# Helices against a strand: a minibinder for 23S rRNA methyltransferase J

An exposed isoleucine, at the end of a strand and just before a glycine, marked this site on 23S rRNA methyltransferase J from Piscirickettsiaceae. Beside it ran a helix rich in lysine. All structures and outcomes described here were computed, and no statement about binding was checked by experiment.

The target sequence, possibly a single domain of the protein: MALSNQQKKKLKAHAHSLKPVVRLGQSGLTSNVLDEIESAITHHELIKVKVSADDRDDKKAIIQEIADKTASELIQSIGFMAVFYRENQDKKAYS

The starting minibinder, 64 residues long: SRAERLAIYILLYNILAGQFIENAKLFGDSLRRGASQKEVDDIQEFLDDLQGEMDEEARDLAAN

Computed backbone of the complex, before any changes:
Amino acid sequence: MALSNQQKKKLKAHAHSLKPVVRLGQSGLTSNVLDEIESAITHHELIKVKVSADDRDDKKAIIQEIADKTASELIQSIGFMAVFYRENQDKKAYS
Amino acid sequence: SRAERLAIYILLYNILAGQFIENAKLFGDSLRRGASQKEVDDIQEFLDDLQGEMDEEARDLAAN
Repeated sequence: MALSNQQKKKLKAHAHSLKPVVRLGQSGLTSNVLDEIESAITHHELIKVKVSADDRDDKKAIIQEIADKTASELIQSIGFMAVFYRENQDKKAYS
Repeated sequence: SRAERLAIYILLYNILAGQFIENAKLFGDSLRRGASQKEVDDIQEFLDDLQGEMDEEARDLAAN
């Protein structure tokens, strides 16, 4: 585990005021959406994504796929909002 | 420092509690409006997720 409990809490506190930078629509996690997420997380390190799905299991699967494909950590999932973190060694805004 | 750790716990808990109160009002309003079952269920899921986050923070505080 790369993040300490203390670091994760600080990230959650920062995430409170974030607006979603990407919203997943009916088509789900397409390659274009994934590229958008990758660009956003590279630039911001900590991002919020709105994941709308018809049932909870589909939502959880999409969230896990985002984390896996971007090699990021899921920080928080509340309702339709999921927060992801990946440190950019050239920025380190949160370390 | 211990003081910084406690401050972040308290800050995060207060954020979550505020969100919970706000969404509890939305839930009650949705019932009074006769909102769709989907809208009511969505707000309930949000409240459930918030409660889970608050329970985690309460456990962490009790352990310290």

In the starting model, the binder's first helix lay along target residues Q6, K9, K10, K12, A13 and H16. Its second helix covered the isoleucine, target I78, and formed salt bridges with target K9, K12, R56 and K59. Each candidate was made from, and compared with, the best design up to that point, called the baseline.

## The second helix and the target strand

The first candidate, binder D49→A, was predicted to be strongly deleterious. The aspartate had rested against target I78 and formed a hydrogen bond with the backbone of target G79. With alanine, the binder could not be placed reliably. A methyl group cannot accept a hydrogen bond, so the substitution probably removed an anchor for the second helix.

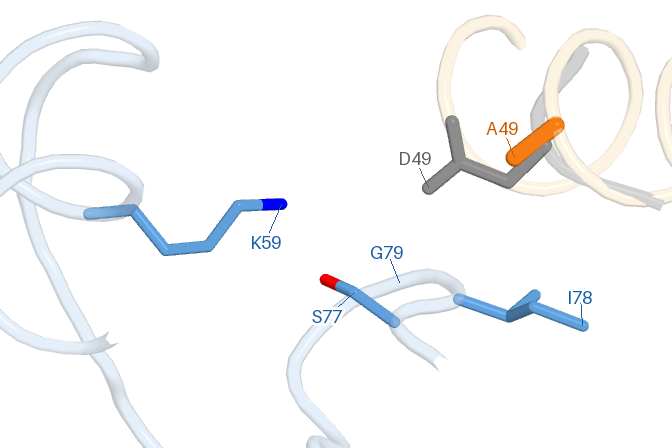
Binder D49→A, with the old side chain in gray, the new one in orange, and target K59, S77, I78 and G79 in blue. Only one of the repeated predictions is pictured each time, with dashes for its possible hydrogen bonds; the text goes by what most predictions agree on, which may be fewer bonds.

Combining F46→I, D49→Y and E57→L in the second helix was predicted to be severely damaging. Besides replacing the aspartate, this removed a ring that had lain on target I78 and G79 and a glutamate that had paired with target K9. No dependable model of the complex emerged, and the loss could not be assigned to any one substitution.

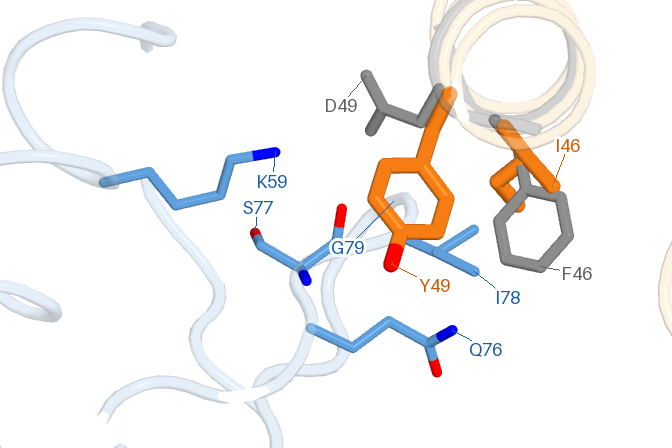
Binder D49→Y and F46→I, laid onto the earlier design's pose, near target K59, Q76, S77, I78 and G79.

A candidate with Y9→N, D42→L and L50→F was expected to be a weaker binder. Each position kept its partner: binder N9 touched target K9 and added a hydrogen bond to it, L42 met target F80, and F50 met target I78. Elsewhere, binder E53 gained contact with target Q76, while binder D60 lost its hydrogen bond to target N5. These mixed changes did not clearly explain the decline.

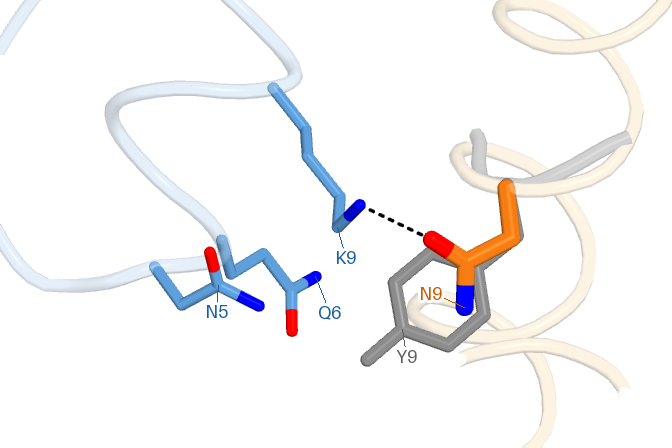
Binder Y9→N beside target N5, Q6 and K9.

E53→D was predicted to be highly deleterious. Binder E53 had formed a salt bridge with target K12 while leaning on target I78, and the aspartate version had no trustworthy placement. Aspartate keeps the charge but is one methylene shorter, which suggested that this position needed reach and that negative charge alone was insufficient.

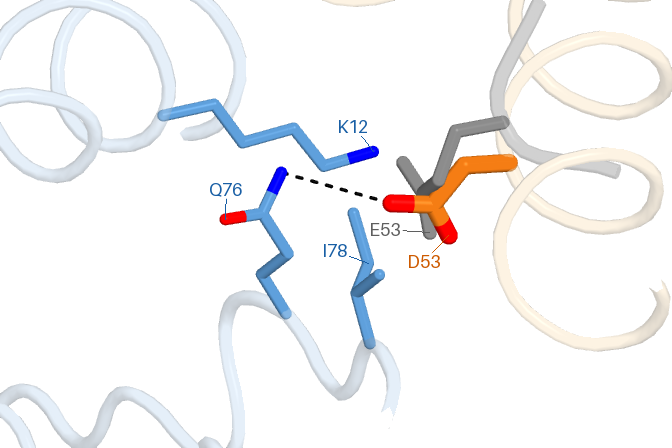
Binder E53→D with target K12, Q76 and I78.

## The first helix and the target's lysines

I8→L, in the binder's first helix, was predicted to be beneficial and became the baseline. Both isomers lay against target K9 and K10, so the contacts did not explain the gain. Lysine has a long hydrocarbon stem, and leucine may have fitted such a surface better. It also generally favors a helix more than the β-branched isoleucine does.

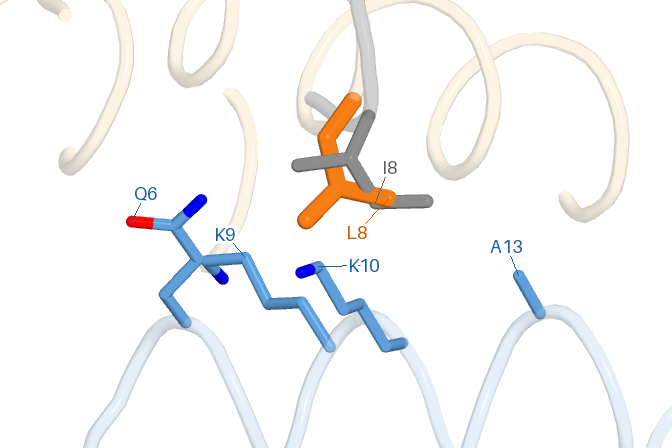
Binder I8→L among target Q6, K9, K10 and A13.

Together, L12→E, F46→Y and D60→W were predicted to be damaging. Binder E12 left target K9, stayed on target K12 and formed hydrogen bonds with target H16 and Q76. Binder Y46 kept the phenylalanine's contacts, whereas W60 gave up the aspartate's links to target N5 and K9. Binder E53 gained a hydrogen bond to target Q76, but binder E56 lost its salt bridge to target K12. The new hydrogen bonds apparently did not repay the looser hold on the lysines.

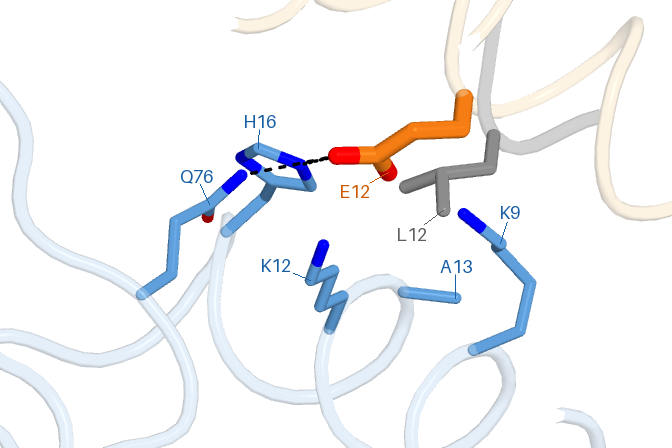
Binder L12→E with target K9, K12, A13, H16 and Q76.

The Q19→V candidate was expected to bind more weakly than the baseline. Binder Q19 had only grazed target H16, and valine made no lasting contact. So small a change explained little, although valine's lower preference for helices may have contributed.

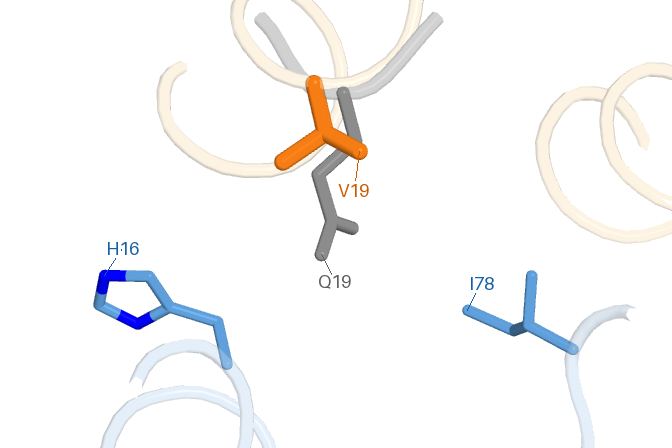
Binder Q19→V near target H16 and I78.

For L12→D, the predicted damage was large. Binder L12 had nestled against target K9 and K12, and without it no convincing complex was obtained. An acid might look attractive beside lysines, but this position probably faced their hydrocarbon stems, where a short carboxylate would shed water with little in return.

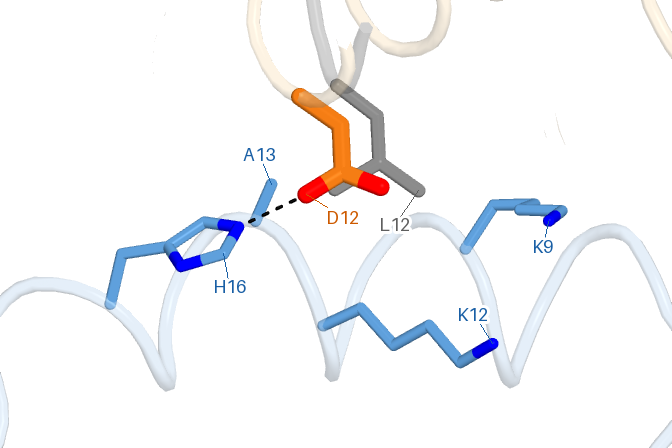
Binder L12→D facing target K9, K12, A13 and H16.

## From the glycine loop to the target helix

F46→T was predicted to be advantageous, and it joined L8 in the baseline. Binder F46 had pressed on target I78 and G79, which the smaller threonine only brushed. The contacts offered no clear reason for the improvement. One possibility was that less bulk let the second helix settle more comfortably by the loop.

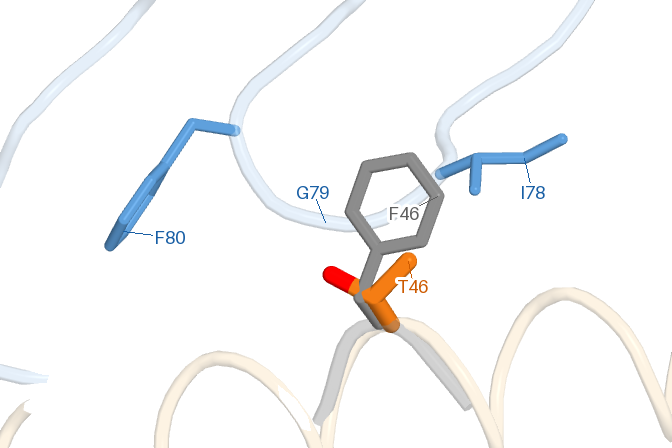
Binder F46→T next to target I78, G79 and F80.

With L8→Y, the design was expected to be a weaker binder. Tyrosine kept the leucine's contact with target K10 but lost that with target K9. Of the side chains tried here, leucine seemed best shaped to meet both lysines, and a larger, rigid ring was no replacement.

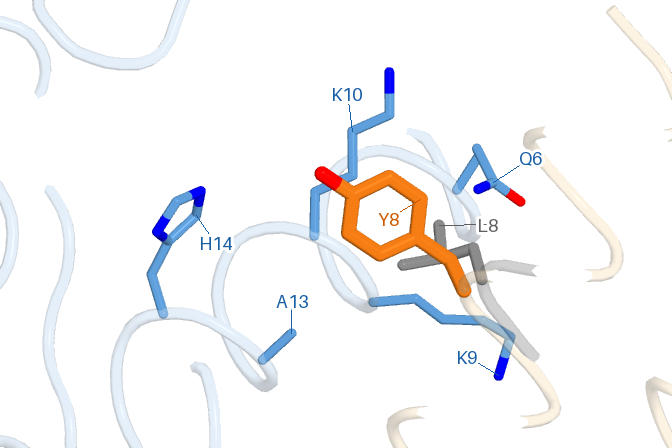
Binder L8→Y with target Q6, K9, K10, A13 and H14.

The substitution L12→Q was predicted to be deleterious. Glutamine stayed against target K12 and added a hydrogen bond to the backbone of target A13, but both it and binder E57 lost their packing against target K9. Read alongside the aspartate and glutamate candidates, this pointed to a preference for a nonpolar side chain at binder position 12.

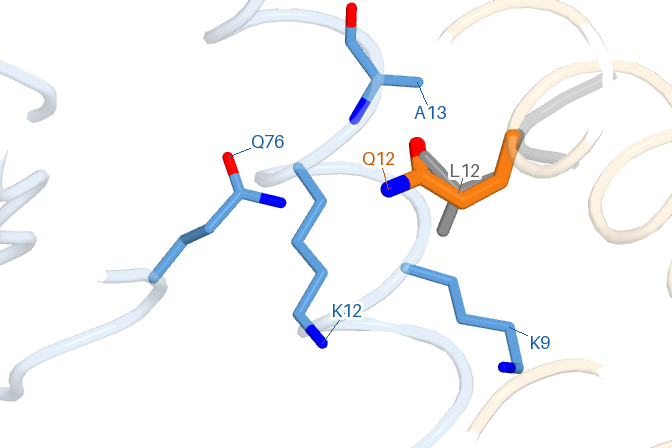
Binder L12→Q beside target K9, K12, A13 and Q76.

Y9→F was predicted to be neutral, and the baseline kept its tyrosine. The phenylalanine no longer held steadily against target K9, while binder R5 gained contact with target Q6. Either the tyrosine's contact mattered little or the two changes offset each other.

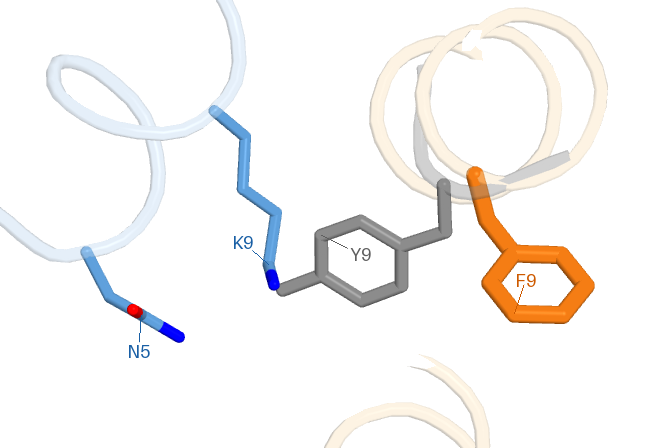
Binder Y9→F near target N5 and K9.

## Where both helices met the strand

The combination of L16→Y, E53→Y and L61→I was predicted to be beneficial, and all three substitutions entered the baseline. Binder L16 had only skimmed target Q76 and I78, whereas Y16 hydrogen-bonded to the former and rested on the latter. Binder Y53 gave up the glutamate's salt bridge to target K12 and hydrogen bond to target Q76, but lay across Q76 and I78 and bonded to the backbone of target S77. Binder position 61 made no steady contact before or after.

Tyrosine plausibly suited this strand because its ring can cover nonpolar surface while its hydroxyl reaches a polar partner. Contacts shifted elsewhere too, including the loss of binder D60's hydrogen bond to target N5, and no single substitution could be credited.

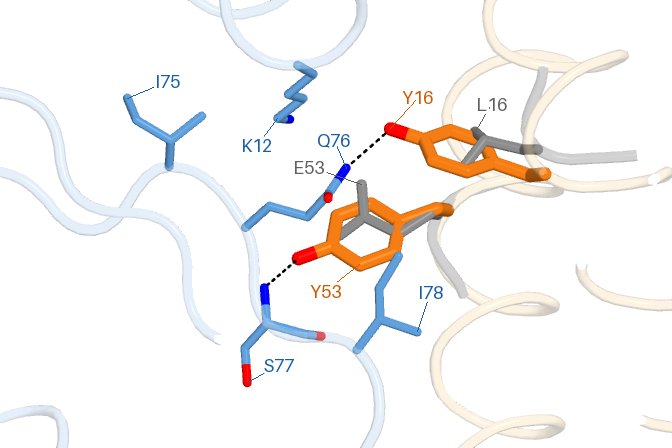
Binder E53→Y and L16→Y with target K12, I75, Q76, S77 and I78.

A candidate carrying R5→N, I15→T and D49→G was expected to be a much weaker binder. The binder's new N5 scarcely reached target Q6, its T15 still met target H16, and its G49 lost the contacts with target I78 and G79. Given the earlier alanine result, position 49 was the likeliest cause, and glycine may also have loosened the helix.

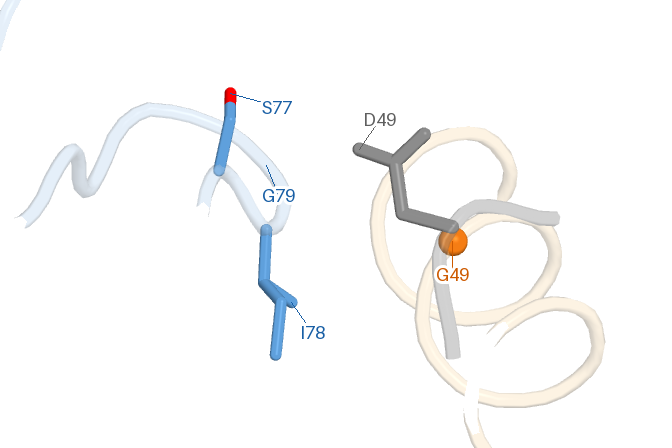
Binder D49→G opposite target S77, I78 and G79.

Y16→F was predicted to be tolerated, leaving the design about level with the baseline, which retained Y16. The ring remained on target I78, but the hydrogen bond to target Q76 disappeared with the hydroxyl. That bond therefore appeared dispensable.

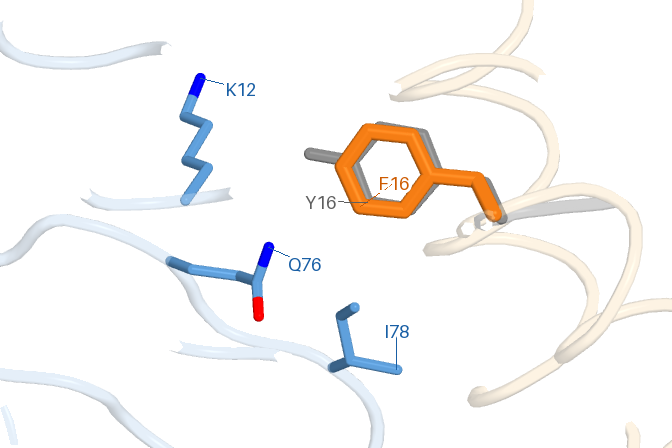
Binder Y16→F with target K12, Q76 and I78.

Making R5→L, Y9→L and Y16→R at once was predicted to be deleterious. Binder L5 only grazed target Q6 and K9, while binder L9 kept contact with target K9. Binder R16 preserved the hydrogen bond to target Q76 but left target I78, the reverse of phenylalanine. This hinted that the ring mattered more than the bond, although binder E56 also lost its salt bridges to target K9 and K12, leaving the cause uncertain.

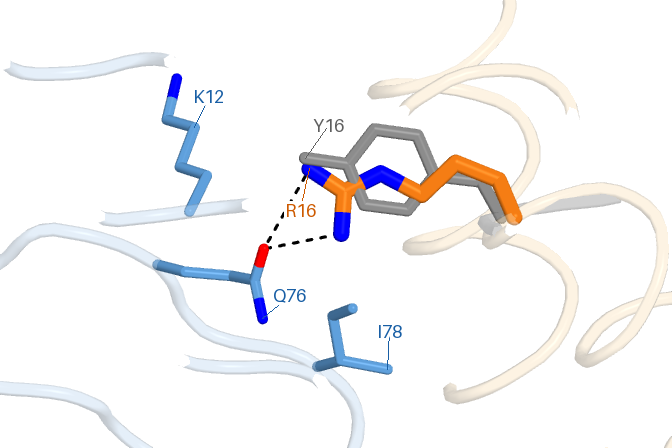
Binder Y16→R near target K12, Q76 and I78.

D49→W was predicted to be very damaging. Despite its size, tryptophan made only a glancing contact with target S77, replacing neither the packing on target I78 nor the bond to the backbone of target G79. Bulk apparently could not stand in for a well-placed hydrogen-bond acceptor.

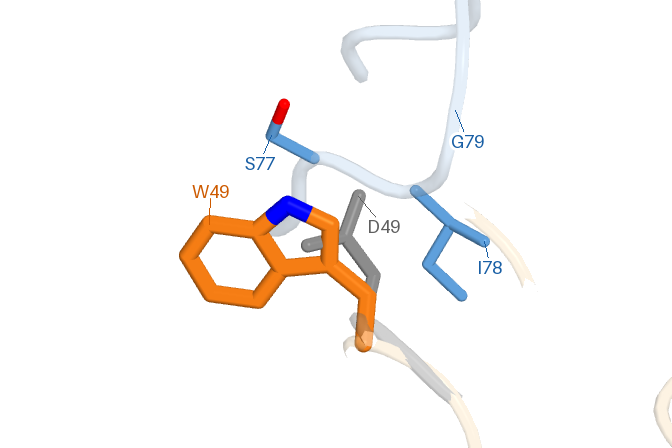
Binder D49→W beside target S77, I78 and G79.

## The whole interface

The best design carried I8→L, L16→Y, F46→T, E53→Y and L61→I. Its interface was modelled with confidence, and it was expected to be a much stronger binder than the starting design.

Its sequence: SRAERLALYILLYNIYAGQFIENAKLFGDSLRRGASQKEVDDIQETLDDLQGYMDEEARDIAAN

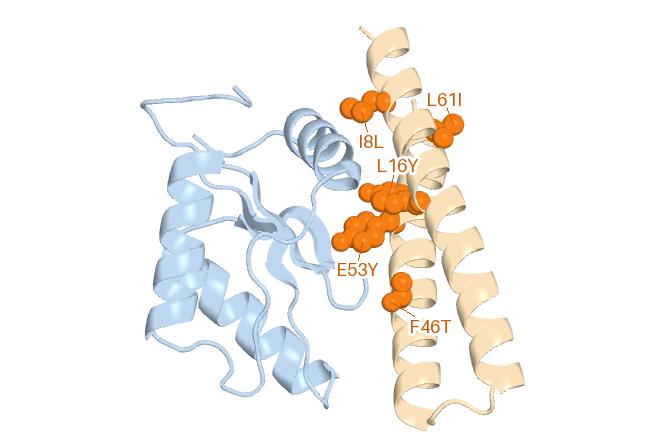
The final complex, with the target in pale blue, the binder in pale orange, and side chains that differ from the start as orange spheres.

At the target's strand, the predictions favored aspartate at binder position 49, touching target I78 and bonded to the backbone of target G79. They also favored aromatic rings at binder positions 16 and 53, though these arrived together: tyrosine or phenylalanine at 16, and a tyrosine reaching the backbone of target S77 at 53. At binder position 46, threonine was preferred to phenylalanine.

Along the target's helix, the predictions favored leucines at binder positions 8 and 12 against the lysines. Charge pairing came from the second helix, where binder E56, E57 and D60 met target K9, E56 also met target K12, and E45 met target R56 and K59. The binder changes that the predictions argued against were replacing D49, shortening position 53 to aspartate, making position 12 polar or charged, and placing tyrosine at 8 or valine at 19.